Side-chain replacements in a minibinder modelled against RsfS

The starting design is an 83-residue minibinder that rests its first and third helices against the bacterial ribosomal silencing factor RsfS. All structures and binding effects described here are computed, and none is an experimental finding.

Target sequence: MMELDRIVELIIEKKGFDIVIIELKGITSIADYFILASGWTTEHLIAIAENIEKEFEPFREDGRGSKWLSLDYVDIIVHLFTKEAREFYDLEGFWIKAPQKKILLEV

Starting design: MKSKSEEEDIEIFRKLLEKILILAEELVNSPDFKEIEKQFDKLEEKIEKLKESSDDELFKEGLDFLISSSKSDIIKVYLKKKQ

Here is the predicted structure of the unmutated complex.
């Protein structure tokens, strides 16, 4: 899916990290994919989100200024977390039965 | 590292998320949209009360997400039914 790849690129562009794609098609009706990414601060999450928003207008945005910022693109939901929030909510663990792909960055 | 209180909070969060997901699936498959919508409304009401009784900001932010997620799920299901 070309939008999926482009959103990941935009996250990397603004130094988002720990990027994971969860495939939800056939598992739930709320979306086809989650993209999870981390940032260092709530301001960093906003910077990442704004970079994505320059190219893709979300259906819904929630949590601006919080430790969990989400962008809803209907079939794709982007979840941006600070490190603390990422560990606490552990969406990867919640969706453990779904296929998950970690995006590996070159060393 | 999660404290005992944080472990209880995340368990509550997970159960609420599971309920939201079950209702969303029922809404996709059900002609009785209004009954499912009532259940979403009751769940949102419960979540608001949990927010009022908690002083944990991270947990409250998660509860805000659950409220927003349930509203988005209702809208998406309604739009899909129009197809």
């Amino acid at each position: 899916m070309m939008e999926l790849d482009r959103i990941v690129e935009l996250i990397i562009e603004k130094k988002g990290f720990d990027i994971v794609i969860i495939e939800l098609k056939g598992i739930t009706s709320i979306a086809d994919y989650f993209i999870l990414a981390s940032g260092w601060t709530t301001e960093h999450l906003i910077a990442i989100a704004e970079n994505i928003e320059k190219e893709f207008e979300p259906f819904r945005e929630d949590g601006r200024g919080s430790k969990w910022l989400s962008l809803d693109y209907v079939d794709i939901i982007v979840h941006l977390f600070t490190k603390e929030a990422r560990e606490f909510y552990d969406l990867e663990g919640f969706w453990i039965k779904a296929p998950q792909k970690k995006i590996l960055l070159e060393v | 590292m999660k404290s005992k209180s944080e472990e209880e909070d995340i368990e509550i969060f997970r159960k609420l998320l599971e309920k939201i997901l079950i209702l969303a699936e029922e809404l996709v498959n059900s002609p009785d949209f209004k009954e499912i919508e009532k259940q979403f409304d009751k769940l949102e009401e419960k979540i608001e009360k949990l927010k009022e009784s908690s002083d944990d900001e991270l947990f409250k932010e998660g509860l805000d997400f659950l409220i927003s997620s349930s509203k988005s799920d209702i809208i998406k299901v309604y739009l899909k039914k129009k197809q």

Binder helix 1 runs across target F88, Y89 and F94 toward the target loop at T28 to I30. Helix 3 extends from target Y89 over the strands bearing target W68, R60 and D72. Each step is compared with the template, the best design so far, and every replacement is in the binder.

Step 1. With E25L and I75F, predicted affinity for the target decreases. In helix 1, E25 hydrogen-bonds to target T28 and S29, whereas leucine cannot form these side-chain bonds and only grazes S29. Position 75, in helix 3, packs against target F59 with either residue, so the lost polar contacts are the likelier cause.

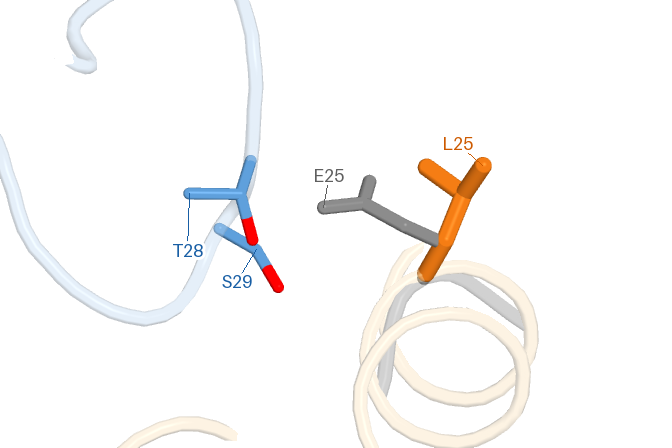
E25L beside target T28 and S29, with the old side chain in gray, the new one in orange and target residues in blue. These views use one predicted model apiece and draw its polar contacts as dashes; the text goes by what most predictions agree on, which may be fewer bonds.

Step 2. The modelled affinity conferred by G62N and D73E, both in helix 3, trails far behind the template's. The variant has no reliable pose. In the template, the G62 backbone hydrogen-bonds to target Y89 and D73 touches target I30. A side chain at 62 may crowd this close approach, but neither replacement is tested alone.

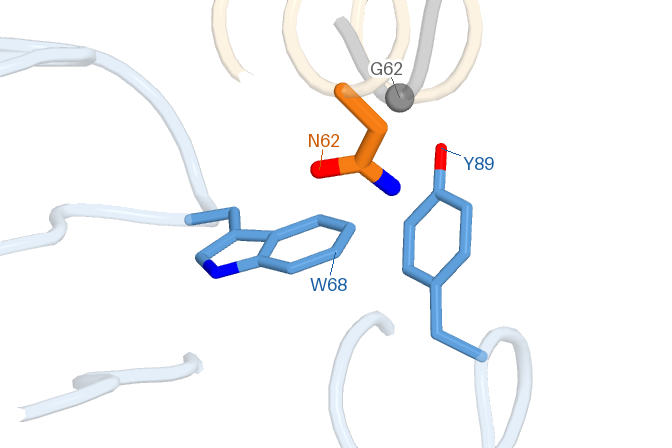
G62N near target W68 and Y89, with the variant laid onto the earlier design's pose.

Step 3. For E25L alone, predicted affinity is severely compromised. Leucine again gives up the hydrogen bonds to target T28 and S29, suggesting that this loop prefers a polar partner. The milder loss in step 1 hints that I75F partly compensates, although the contacts do not show how.

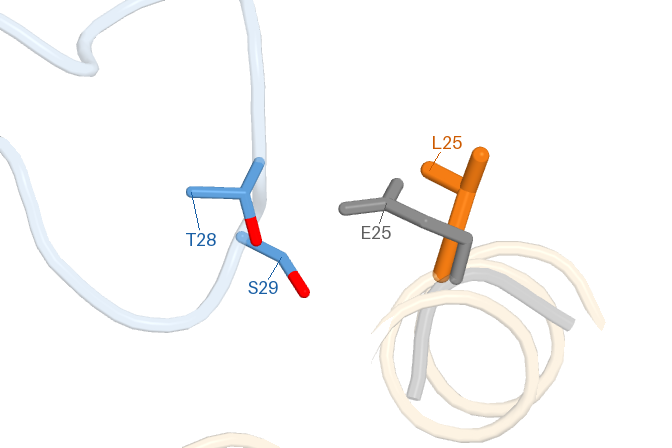
E25L beside target T28 and S29.

Step 4. The K2Q variant's predicted affinity is essentially maintained. K2, in the N-terminal loop, packs against target F88 and hydrogen-bonds to its backbone, while glutamine makes no persistent contact. The lysine's interactions therefore appear dispensable. With no gain, the template is unchanged.

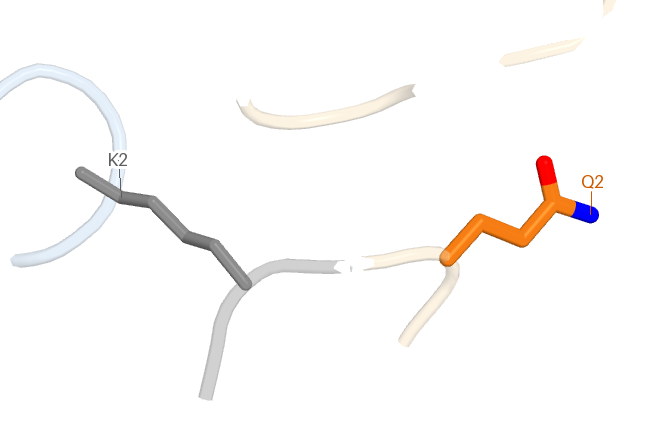
K2Q, with the old binder laid onto the new pose and no target residue close enough to draw.

Step 5. The computed affinity conferred by E6F and L17V, both in helix 1, trails that of the template. Position 6 still meets target F88, and position 17 target F94. Helix 3 gains some packing, but binder E25 and E61 lose theirs against target loops. The shorter valine may fit F94 less well, though its effect is not isolated.

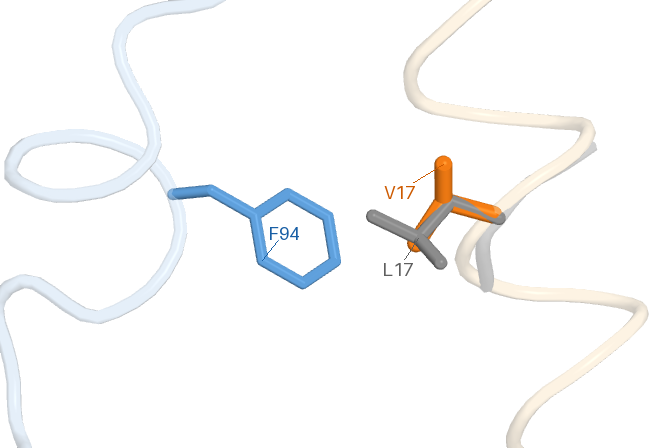
L17V beside target F94.

Step 6. For I10Y and V28L in helix 1, predicted affinity is compromised. Tyrosine keeps the packing on target F88 and Y89 and extends to D90, while position 28 only brushes target S29 either way. Despite new contacts near the N-terminus, binder R14 loses its salt bridge to target D90 and E25 loses its loop packing. The bulky ring may disturb the bridge.

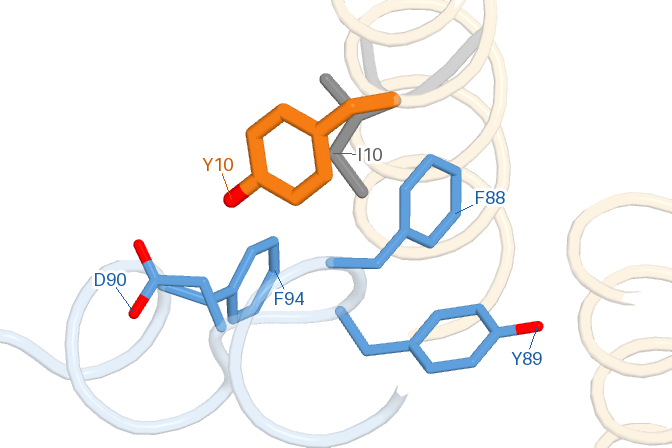
I10Y among target F88, Y89, D90 and F94.

Step 7. With F13N and E25V, predicted affinity decreases sharply. No dependable pose emerges. In helix 1, asparagine replaces a ring that packs against target W68 and Y89, and valine removes the carboxylate that bonds to target T28 and S29. Either loss could account for the result.

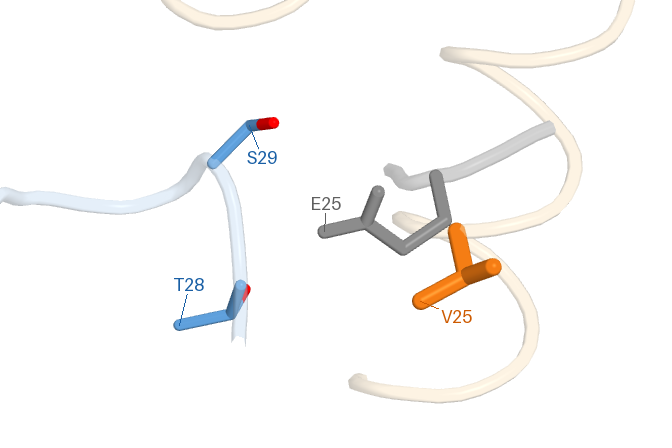
E25V beside target T28 and S29.

Step 8. The modelled affinity conferred by K2E and L58S falls short of the template's. Position 2 loses contact with the target. In helix 3, L58 packs among target K67, E84, A85, F88 and Y89; serine keeps the backbone bond to Y89 and bonds to K67 but gives up that packing. Since step 4 tolerates detachment at position 2, the vacated pocket is the likelier cause.

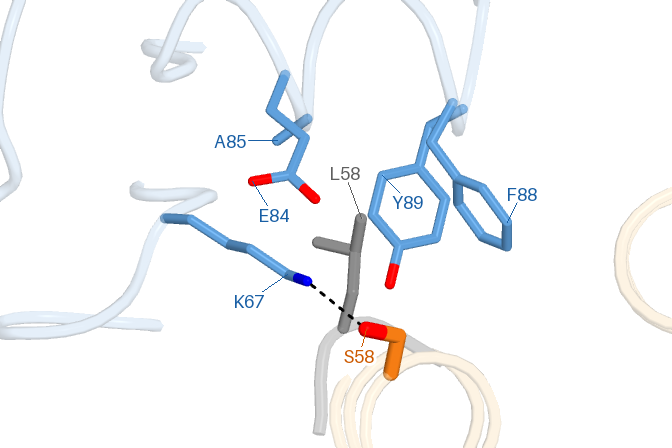
L58S among target K67, E84, A85, F88 and Y89.

Step 9. For E18S, predicted affinity is about unaltered. E18 in helix 1 lies against target F94, which the shorter serine scarcely reaches. This packing seems to contribute little, and the template keeps glutamate.

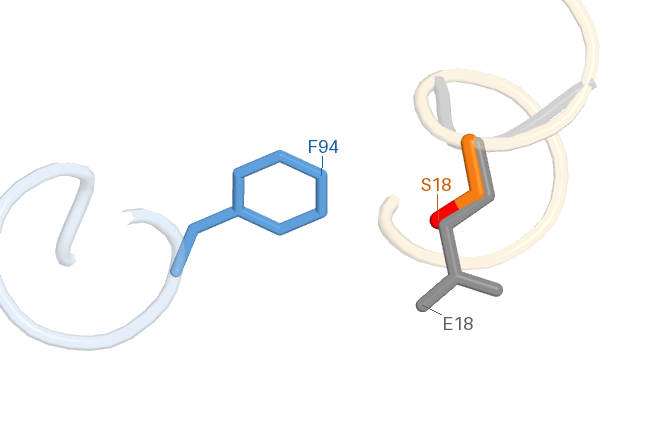
E18S beside target F94.

Step 10. With I75E and L79F in helix 3, predicted affinity increases. Glutamate preserves the packing on target F59 and adds a salt bridge to the neighboring R60, while position 79 has no stable contact before or after. Binder F59 gains a backbone bond to target Y89, and binder S68, D73 and K76 shed contacts. The charge pair plausibly explains the gain but is not isolated. Both replacements enter the template.

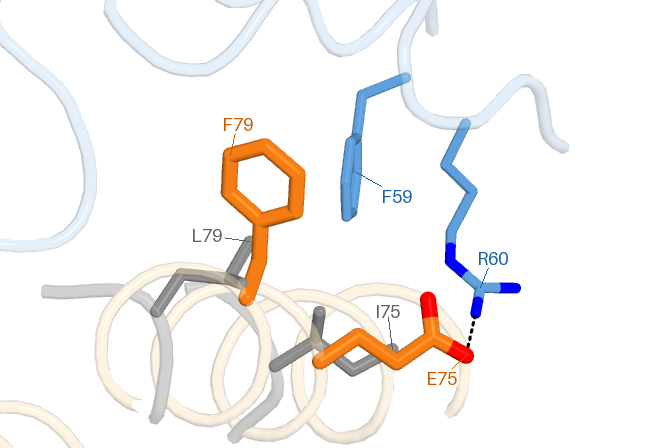
I75E and L79F, with target F59 and R60.

Step 11. The computed affinity conferred by K2Y and K71D trails that of the new template. Tyrosine retains packing on target F88 and adds hydrogen bonds to the backbone of E87 and F88. In helix 3, aspartate turns a glancing contact with target R60 into a salt bridge. These added contacts do not explain the decline.

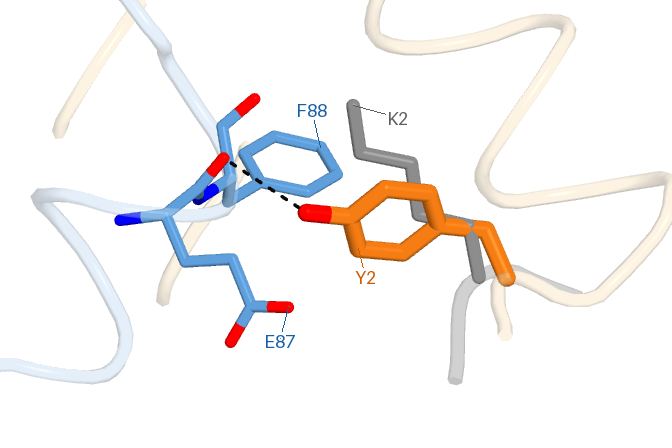
K2Y beside target E87 and F88.

Step 12. For R14K and L21T in helix 1, predicted affinity is severely compromised. Lysine stays against target F94 but loses arginine's salt bridge to D90. L21 packs on target I30, F94 and W95, whereas the smaller, polar threonine reaches only I30. Binder E25 also loses loop contacts. Weaker charge pairing and reduced hydrophobic burial may both contribute.

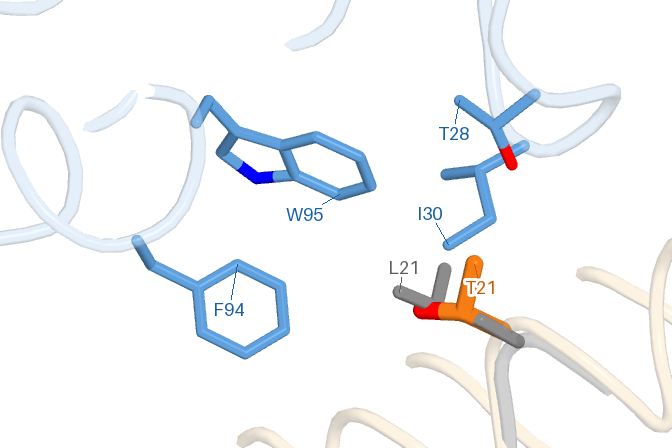
L21T with target T28, I30, F94 and W95.

Step 13. With V28L and L58F, predicted affinity decreases markedly. L28 now packs against target S29, while binder E25 loses its loop packing and its bond to target T28. F58 keeps most of leucine's contacts, including the backbone bond to target Y89, but no longer packs on that residue. A rigid ring may suit this pocket poorly.

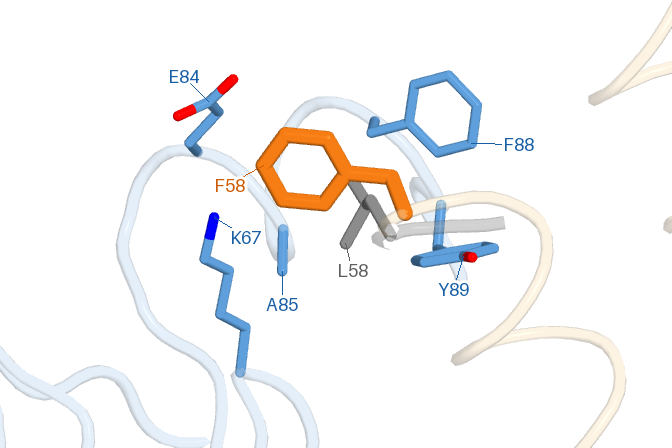
L58F among target K67, E84, A85, F88 and Y89.

Step 14. The modelled affinity conferred by S72H is below the template's. In helix 3, histidine keeps serine's hydrogen bond to target D72 and adds packing on target F59 and D72. Binder S68 and K76 regain hydrogen bonds, but the distant E25 loses loop contacts, suggesting that the larger side chain shifts how the binder sits.

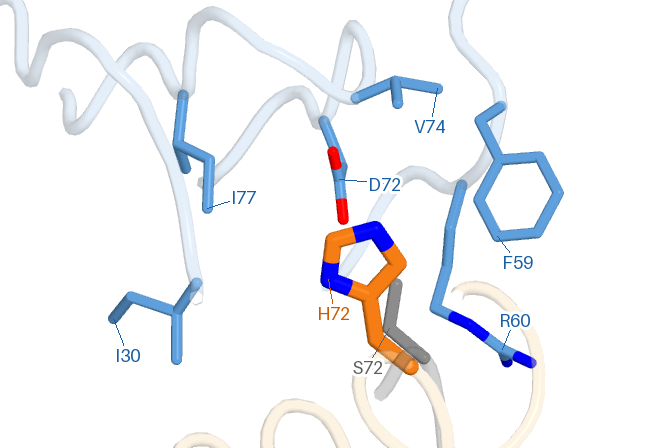
S72H among target I30, F59, R60, D72, V74 and I77.

Step 15. For L58F and K76R, predicted affinity is greatly compromised. In helix 3, R76 keeps the salt bridge to target D72 and trades packing on target F59 for a bond to the target I30 backbone. F58 again fails to pack on target Y89, and binder F59 loses its backbone bond there. L58F is the common suspect in this step and step 13, though it is never tested alone.

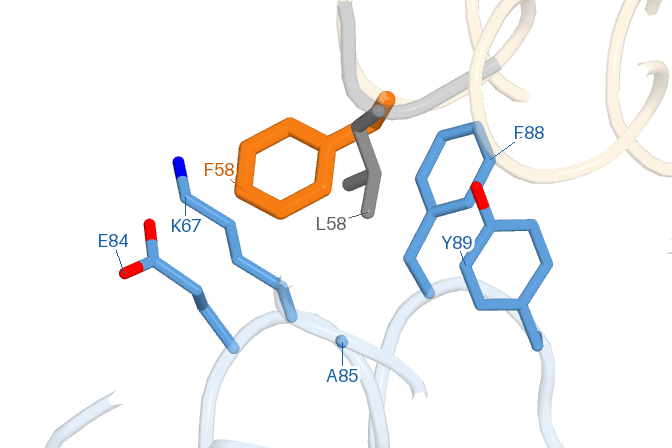
L58F with target K67, E84, A85, F88 and Y89.

Step 16. With F13G and L58M, predicted affinity decreases steeply. The variant cannot be placed with confidence. Glycine removes the ring that meets target W68 and Y89 and may destabilize helix 1, so little can be concluded about methionine in the pocket at 58.

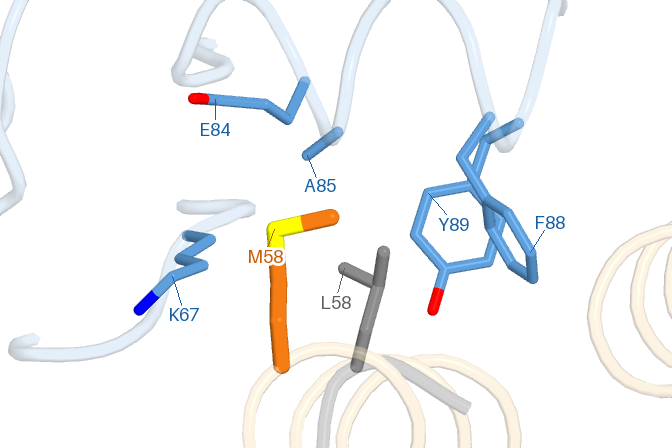
L58M with target K67, E84, A85, F88 and Y89.

Step 17. The computed affinity conferred by F65W exceeds that of the template. In helix 3, tryptophan retains packing on target W68 and H79 but not S70, and binder E25 loses its bond to target T28. No new partner explains the gain; the broader indole may simply cover this aromatic surface better. W65 is carried forward.

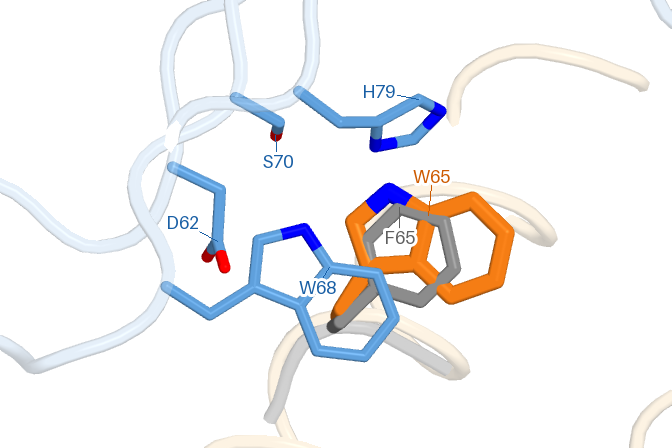
F65W among target D62, W68, S70 and H79.

Step 18. For I10L and S68A, predicted affinity is improved. Position 10 still packs on target F88 and Y89, and position 68, in helix 3, on target D62. Binder E25 ceases to pack on target T28. The contacts offer no explanation, but both new residues favor helices more than the old ones, and S68 has no hydrogen bond to lose in this template. Both are retained.

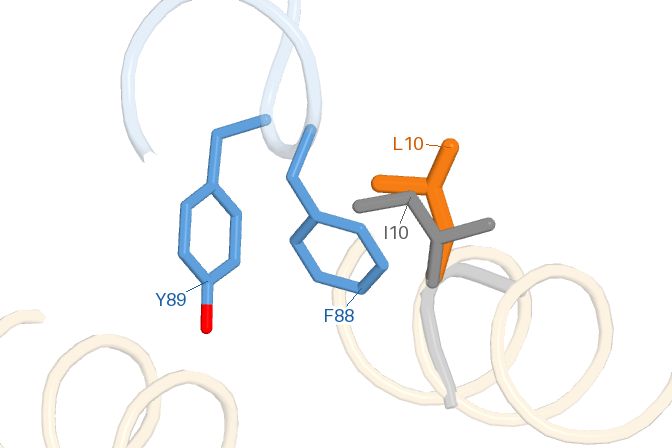
I10L beside target F88 and Y89.

Step 19. With E25D and W65F, predicted affinity decreases. The shorter aspartate gives up glutamate's side-chain bonds to target S29 and bonds only through its backbone. F65 still meets target W68 and H79 but reverses the favorable replacement of step 17. Binder K2 and S72 also lose hydrogen bonds. Both replacements may contribute, and the template stands.

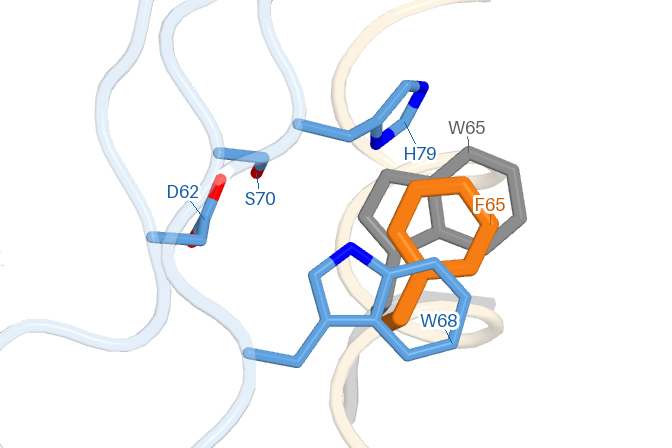
W65F among target D62, W68, S70 and H79.

The best design is that of step 18, carrying I10L, F65W, S68A, I75E and L79F. Its interface is modelled with confidence, and its predicted affinity is far above that of the starting design.

Final design: MKSKSEEEDLEIFRKLLEKILILAEELVNSPDFKEIEKQFDKLEEKIEKLKESSDDELFKEGLDWLIASSKSDIEKVYFKKKQ

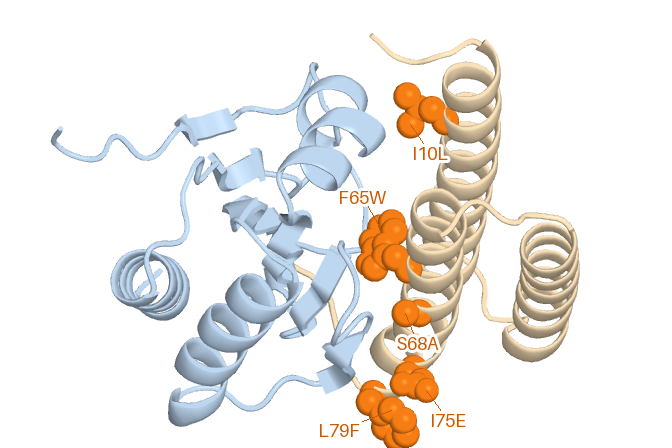
The final complex, with the target in pale blue, the binder in pale orange and side chains that differ from the start as orange spheres.

The predictions favor a hydrophobic core of close-fitting binder side chains: leucine at 10 and 58 against target F88 and Y89, leucine at 17 and 21 against target F94, phenylalanine at 13 against target W68 and Y89, and tryptophan at 65 against target W68 and H79. Binder G62 lies close to target Y89, and alanine suits position 68. Around this core, the favored polar pairs are binder E25 with target S29, binder R14 with target D90, binder E75 with target R60, and binder K76 with target D72. Positions 2 and 18 appear to tolerate some change.

The predictions disfavor hydrophobic or shorter residues at binder position 25, small residues at 13, 21 and 58, rings at 10, 58 and 72, and added bulk at 62. Only the preference for tryptophan at 65 and the penalties for leucine at 25 and histidine at 72 rest on single replacements; the others are inferred from paired ones or from contacts. Additional contacts do not by themselves raise predicted affinity.